The target is a glutaredoxin domain-containing protein from Bacillus.

Target sequence: MNLVMFKTVMCPKCAVISKFLRDQGVTFAVVDAEKQQKLVENFQIMSVPTTILLADDETEIARTTGVNPVELMELIHRLREGEMSNV

Starting nanobody, numbered sequentially along its chain: QVQLQESGGGLVQAGGSLRLSCVASGRISSSYSMVWFRQAPGKERKFVAAIKGSRTVYAESVKGRFTISRDNAKNTVHLQMNSLKPEDTAVYYCHSDDEGSIDDYWGKGTQVTVSS

Computed backbone of the complex, before any changes:
């Protein structure tokens, strides 16, 4: 499982979410929503920040939009549980 | 549109307690995420605690000392801060996850100063 955050260059809310994820010690990918139009279309991104938990086959498991630490922690817990279950 | 006003800050000695309040001008659904952040001078704004419905999340540095709660009758979110330490000194900001663009800025905040 992988965590991906869609952002733009000028996005104060995205900066807050990036700081949150770094403080949790989570590895995540960043997608520039202005440059990666195919990904934006494929995942139907309507606003930034949007943080998506992807399966290994890149299908969407869950997402959260905006500044929502409760939902973000849920995605992180699922990510960490998936890593622990791979034995 | 929701507007937020923080209060309850002040000067307190280490080991003391403070209770912060965040009053919303509009009706807040319990499904909205309400978040406390804090910012010390020259530092990045840092997550403290959040509540959505009955679910809560805390930064590790405040677990066991701080409690976030919601009073829907008063349209208010509280942050109870116990066992305060000098490193808790910061301006505390309340934020609502309202997709209306005007709430990108958190209010003026409330200053908490913890002396040794």
């Amino acid at each position: 499982m992988n965590l991906v955050m869609f952002k733009t260059v000028m996005c104060p809310k995205c900066a807050v979410i990036s700081k949150f994820l770094r403080d949790q010690g989570v590895t995540f990918a960043v997608v520039d929503a202005e440059k990666q139009q195919k990904l934006v279309e494929n995942f139907q991104i309507m606003s930034v920040p949007t943080t998506i938990l992807l399966a290994d086959d890149e299908t969407e498991i869950a997402r959260t939009t905006g500044v929502n630490p409760v939902e973000l922690m849920e995605l992180i817990h699922r990510l960490r549980e998936g890593e622990m279950s791979n034995v | 549109q929701v507007q937020l006003q923080e209060s309850g800050g002040g000067l307190v000695q280490a080991g003391g307690s403070l209770r912060l309040s965040c009053v919303a001008s509009g009706r807040i659904s319990s499904s909205y995420s309400m978040v406390w952040f804090r910012q010390a001078p020259g530092k990045e704004r840092k997550f403290v605690a959040a509540i959505k419905g009955s679910r809560t999340v805390y930064a590790e540095s405040v677990k066991g000392r701080f409690t976030i709660s919601r009073d829907n009758a008063k349209n208010t979110v509280h942050l109870q801060m116990n066992s305060l330490k000098p490193e808790d000194t910061a301006v505390y900001y309340c934020h609502s996850d309202d997709e209306g663009s005007i709430d990108d800025y958190w209010g003026k905040g409330t200053q908490v100063t913890v002396s040794s």

Every structure and outcome here comes from computational prediction rather than measurement.

Can Val57Ala, in CDR2, be regarded as beneficial for predicted engagement of the target?

Result: Yes, and it becomes the current lead. Valine rests against the target's Val70 and Met73, while alanine here reaches only Val70. Elsewhere, binder Ser33 gains a hydrogen bond to the backbone of target Val67, and binder Asp104 loses its salt bridge to target Lys13. The smaller side chain may let the nanobody settle differently.

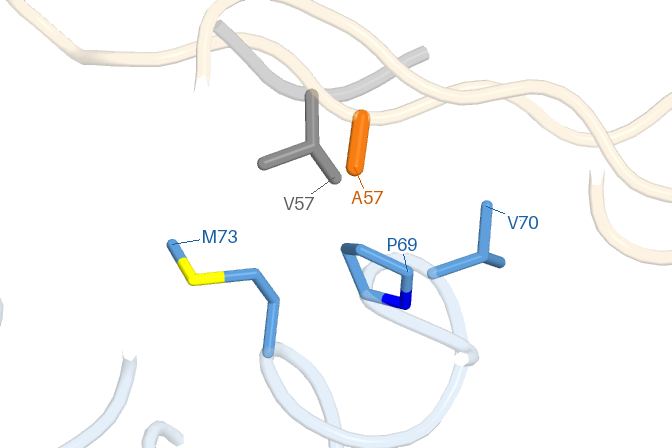
Val57Ala beside target Pro69, Val70 and Met73, with the old side chain gray, the new one orange and target residues blue. Dashes in these pictures mark polar contacts in a single prediction; the text counts only contacts that most of the models share.

Is the CDR2 variant Lys52Gln predicted to bind more strongly than the current lead?

Result: No, it appears to bind more weakly. Lysine's salt bridge to target Glu71 becomes a hydrogen bond, and binder Ser33 loses its bond to the target backbone. Either change could contribute.

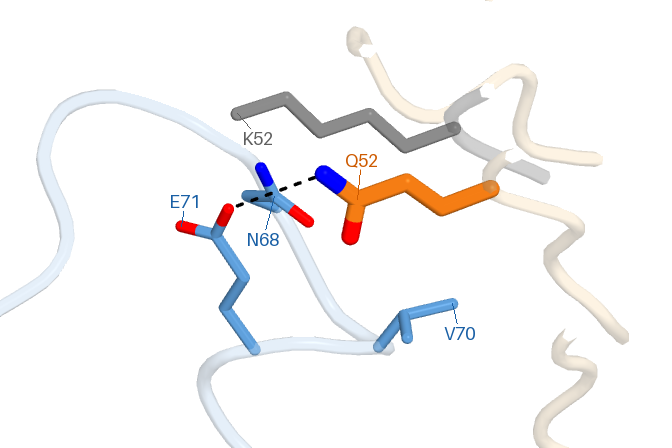
Lys52Gln beside target Asn68, Val70 and Glu71.

Is Asp97Ser, in CDR3, a predicted gain-of-affinity mutation?

Result: No, it reduces predicted affinity. Aspartate forms a salt bridge with target Lys13 and a hydrogen bond with the backbone of target Val67. Serine, shorter and uncharged, merely grazes Val67, which probably explains the loss.

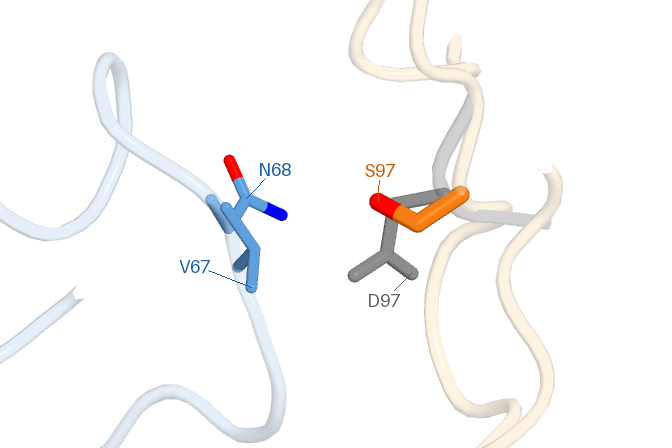
Asp97Ser near target Val67 and Asn68, with the old binder overlaid on the new pose.

Do Ser33Asn in CDR1 and Ile51Pro, Thr56Gly and Ala57Val in CDR2 give better predicted affinity than the current lead has?

Result: No, predicted affinity is far poorer. In the lead, Ser33 bonds to the target backbone, Ala57 meets target Val70, and Ile51 and Thr56 only brush it. The variant cannot be placed reliably. Proline and glycine may unsettle CDR2, but no single mutation can be blamed.

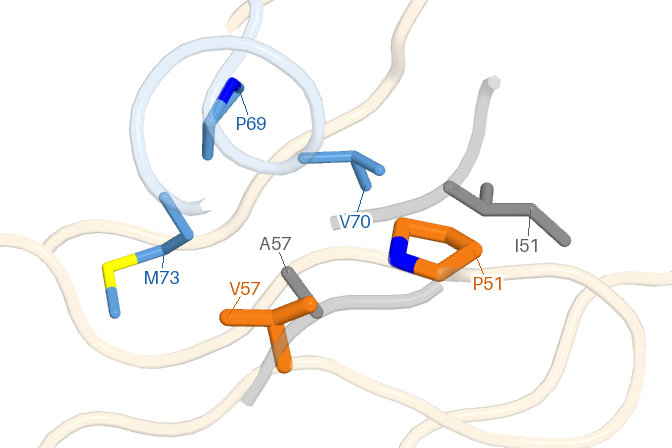
Ala57Val and Ile51Pro near target Pro69, Val70 and Met73.

Is it correct to say that the Asp97Asn variant outperforms the current lead in predicted binding?

Result: No, it underperforms by a wide margin. Asparagine has nearly aspartate's shape, yet keeps neither the salt bridge to target Lys13 nor the bond to target Val67. Binder Ser33 loses its hydrogen bond too. The negative charge therefore seems important.

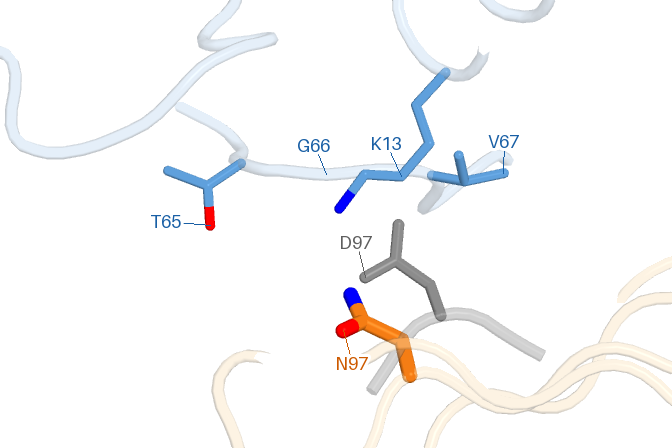
Asp97Asn beside target Lys13, Thr65, Gly66 and Val67.

Can Ser33Thr, in CDR1, be expected to benefit engagement of the target?

Result: No, it is predicted to be detrimental. Threonine keeps a hydroxyl but bonds to target Asn68 instead of the Val67 backbone. Its extra methyl group may steer it into a less useful arrangement.

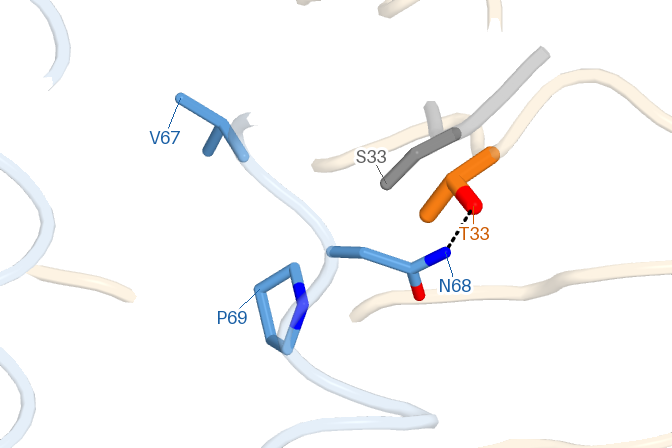
Ser33Thr beside target Val67, Asn68 and Pro69.

Is a variant combining Lys52Gln and Gly53Arg in CDR2 with Ile102Pro and Asp104Gln in CDR3 predicted to bind more strongly?

Result: Yes, it appears to, and all four mutations join Val57Ala in the current lead. Gln52 trades a salt bridge for hydrogen bonds to target Asn68 and Glu71. Gln104 lies against target Lys13, which Asp104 was only grazing. Pro102 brushes that lysine, and Arg53 makes no lasting contact. Since Lys52Gln alone is unfavorable, its companions presumably matter, though none is tested separately.

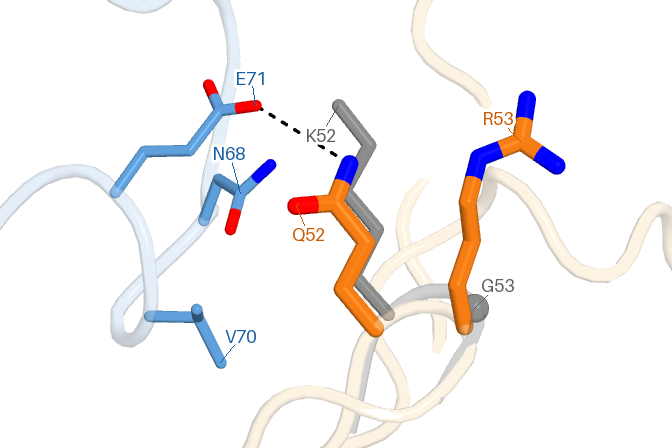
Lys52Gln and Gly53Arg near target Asn68, Val70 and Glu71.

Is Ala50Ser, in CDR2, expected to bring a gain in affinity?

Result: No, computed affinity falls. Both side chains sit against target Pro69, so the contacts do not explain the difference. A hydroxyl may be costly to bury against that nonpolar ring.

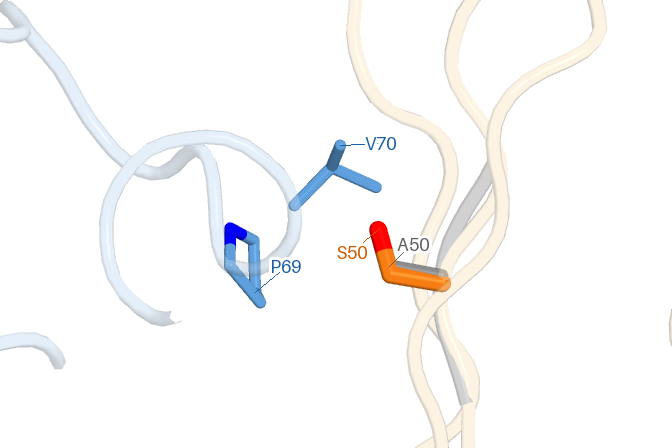
Ala50Ser beside target Pro69 and Val70.

Does Asp97Ser, now made in the updated lead, give better predicted affinity?

Result: No, it is again poorer. Serine gives up the salt bridge to target Lys13 and the bond to target Val67. Binder Ser33 and Phe37 also lose contact with target Asn68 and Val16, respectively, suggesting that aspartate steadies the wider interface.

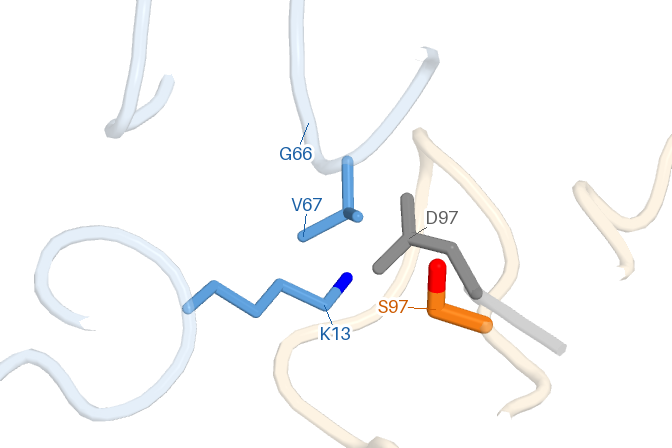
Asp97Ser beside target Lys13, Gly66 and Val67.

Is it correct that the CDR3 variant Glu99Leu outperforms the current lead in modelled binding?

Result: Correct, and the mutation is carried forward. Glutamate hydrogen-bonds to target Thr65, whereas leucine lies across Gly66 and Asn68 in the target's loop. Covering that loop seems to outweigh losing the Thr65 bond, along with binder Gln52's bond to Asn68 and binder Asp97's contact with Gly66.

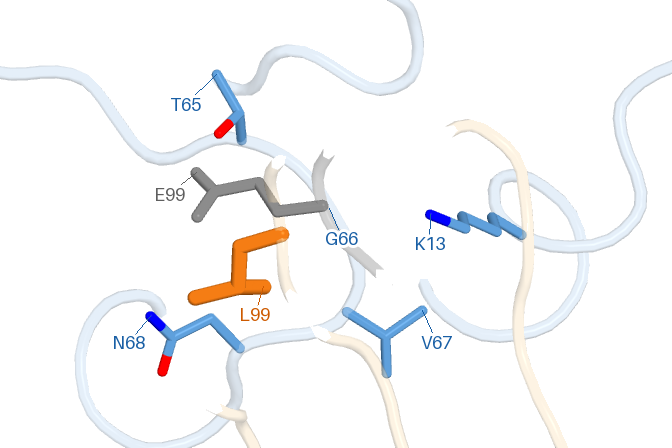
Glu99Leu beside target Lys13, Thr65, Gly66, Val67 and Asn68.

Can Ser33Asn, together with the CDR3 mutations His95Pro, Asp97Gly and Leu99Tyr, be regarded as beneficial for predicted engagement?

Result: No, the combination is strongly detrimental. The nanobody shifts, with Tyr99 meeting target Val16, Phe20, Val67 and Pro69, and Asn33 bonding to target Asn68 and Val70. Pro95 and Gly97 no longer hold the target, and binder Phe47 and Ala50 leave Pro69. The new contacts apparently cannot replace the old, though individual effects cannot be separated.

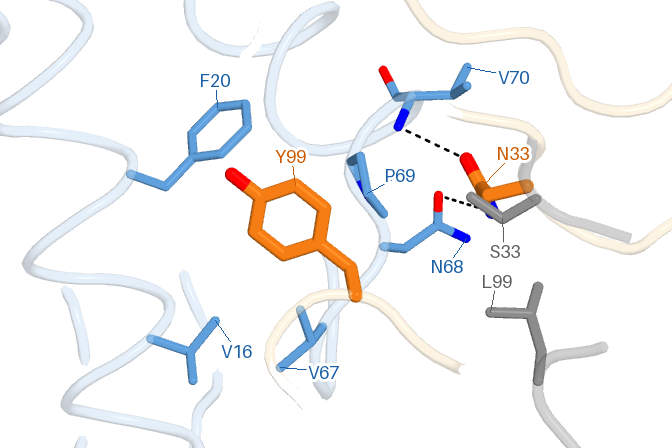
Leu99Tyr and Ser33Asn near target Val16, Phe20 and Val67 through Val70, with the old binder overlaid on the new pose.

Is the Asp97Tyr variant predicted to bind more strongly?

Result: No, it appears to bind far more weakly, and no dependable bound arrangement emerges. A bulky, neutral ring probably cannot reproduce aspartate's interactions with target Lys13 and Val67.

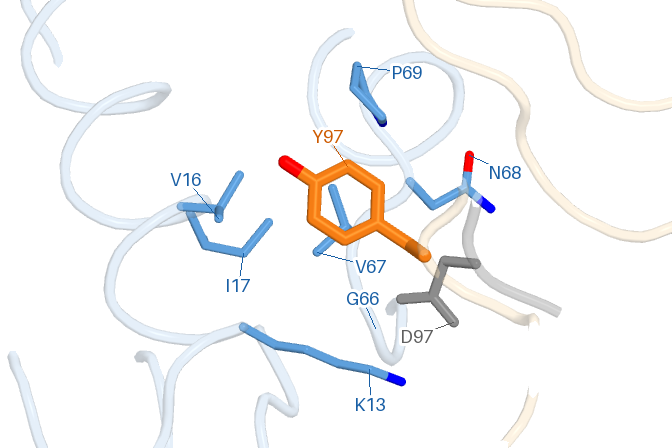
Asp97Tyr overlaid on the earlier design's pose, near target Lys13, Val16, Ile17 and Gly66 through Pro69.

Is Val35Leu, in CDR1, a predicted gain-of-affinity mutation?

Result: No, predicted affinity drops sharply. Valine nestles against target Pro69. Leucine is also nonpolar but reaches farther and may crowd the ring, although the variant's placement is too uncertain to confirm this.

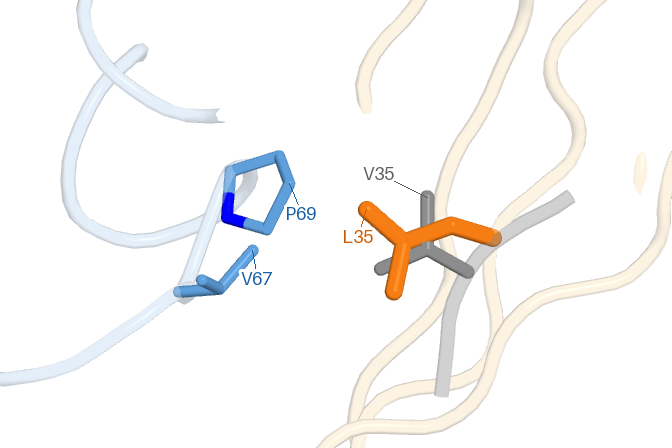
Val35Leu near target Val67 and Pro69.

Does Gln104Val, in CDR3, give better computed affinity than the current lead has?

Result: No, it is far poorer. Valine keeps glutamine's contact with target Lys13 and adds target Pro12, but binder Ser33 loses its hydrogen bond and binder Leu99 leaves the target loop. Binder Lys46 also approaches the like-charged target Lys19. The cost may lie in these indirect changes.

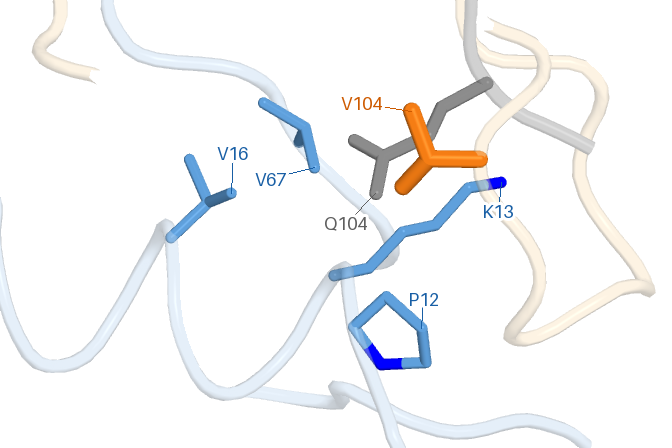
Gln104Val beside target Pro12, Lys13, Val16 and Val67.

Is it correct that the Asp97Gln variant outperforms the current lead in predicted binding?

Result: Incorrect; it falls far short. Glutamine hydrogen-bonds to the target backbone at Thr65 and Val67 but cannot form the salt bridge with target Lys13. Neutral hydrogen bonding seems a poor substitute for charge here.

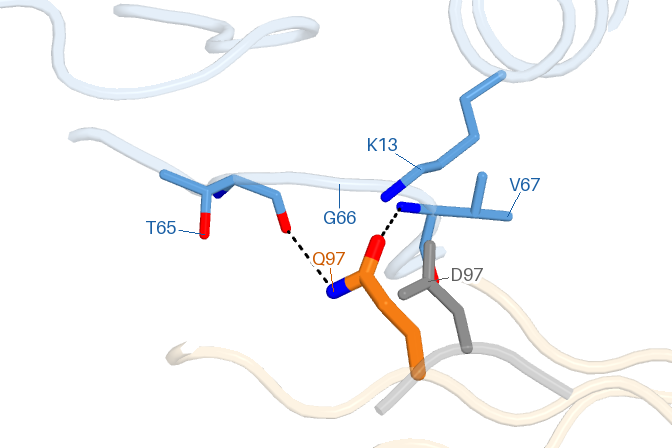
Asp97Gln beside target Lys13, Thr65, Gly66 and Val67.

Can Pro102Lys, in CDR3, be expected to benefit engagement?

Result: No, it is predicted to be about neutral, and proline stays. Either residue only skims target Lys13, which may be why the added charge matters little.

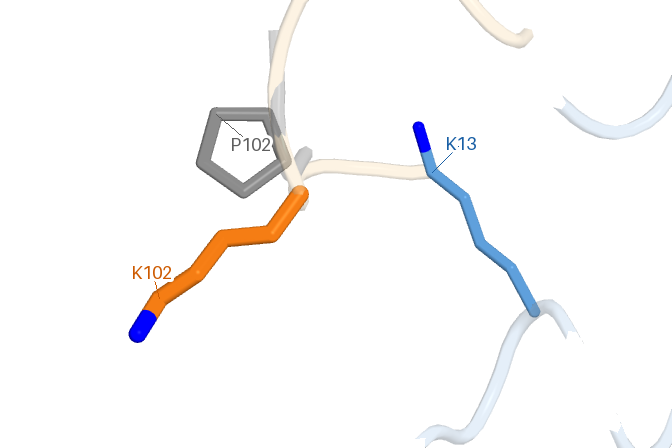
Pro102Lys near target Lys13.

Is a variant with Val35Ile in CDR1 and His95Tyr, Asp97Thr and Gln104Arg in CDR3 predicted to bind more strongly?

Result: No, it appears to bind far more weakly. Ile35 still meets target Pro69, and Tyr95 and Thr97 still meet target Val67. However, binder positions 97, 101 and 104 release target Lys13, and positions 33 and 97 lose their bonds to the Val67 backbone. Removing aspartate is a plausible cause, but the other mutations may contribute.

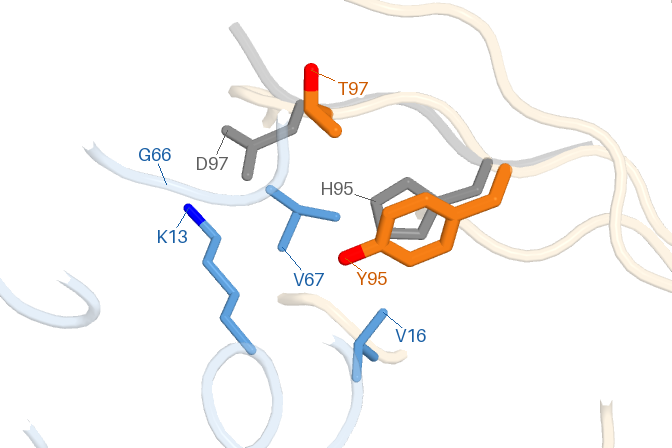
Asp97Thr and His95Tyr near target Lys13, Val16, Gly66 and Val67.

The best design overall carries Lys52Gln, Gly53Arg, Val57Ala, Glu99Leu, Ile102Pro and Asp104Gln. Its interface is modelled with confidence, and its predicted binding is far better than the starting nanobody's.

Final sequence: QVQLQESGGGLVQAGGSLRLSCVASGRISSSYSMVWFRQAPGKERKFVAAIQRSRTAYAESVKGRFTISRDNAKNTVHLQMNSLKPEDTAVYYCHSDDLGSPDQYWGKGTQVTVSS

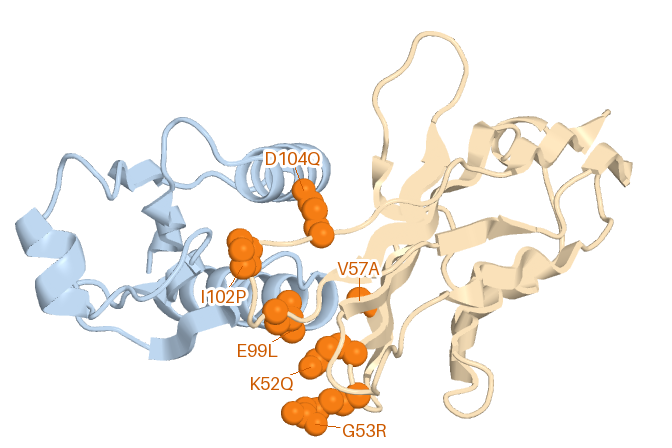
The whole final complex, with the target pale blue, the binder pale orange and side chains that differ from the start as orange spheres.

What, then, does this target want from a binder? The predictions favor a polar anchor on target Lys13 and the Val67 backbone. Binder Asp97 engages both, and every replacement tried fares worse. Binder Ser33 also bonds to Val67, while Gln104 and the backbones of Ser101 and Asp103 in CDR3 gather around Lys13.

Around that anchor, the predictions favor closely fitted, mostly nonpolar contacts. Binder Val35, Phe47 and Ala50 surround target Pro69, and the framework's Phe37 and Phe47 cover target Val16 and Phe20. The binder's His95 meets target Val67, its small Ala57 meets target Val70 and Met73, and its Leu99 covers target Gly66 and Asn68. Binder Arg55 pairs with target Glu71 and Glu74, although neither it nor the phenylalanines are tested by mutation.

The predictions argue against removing the charge at binder position 97, lengthening Val35 to leucine, adding a hydroxyl at 50, or placing branched threonine at 33 or valine at 104.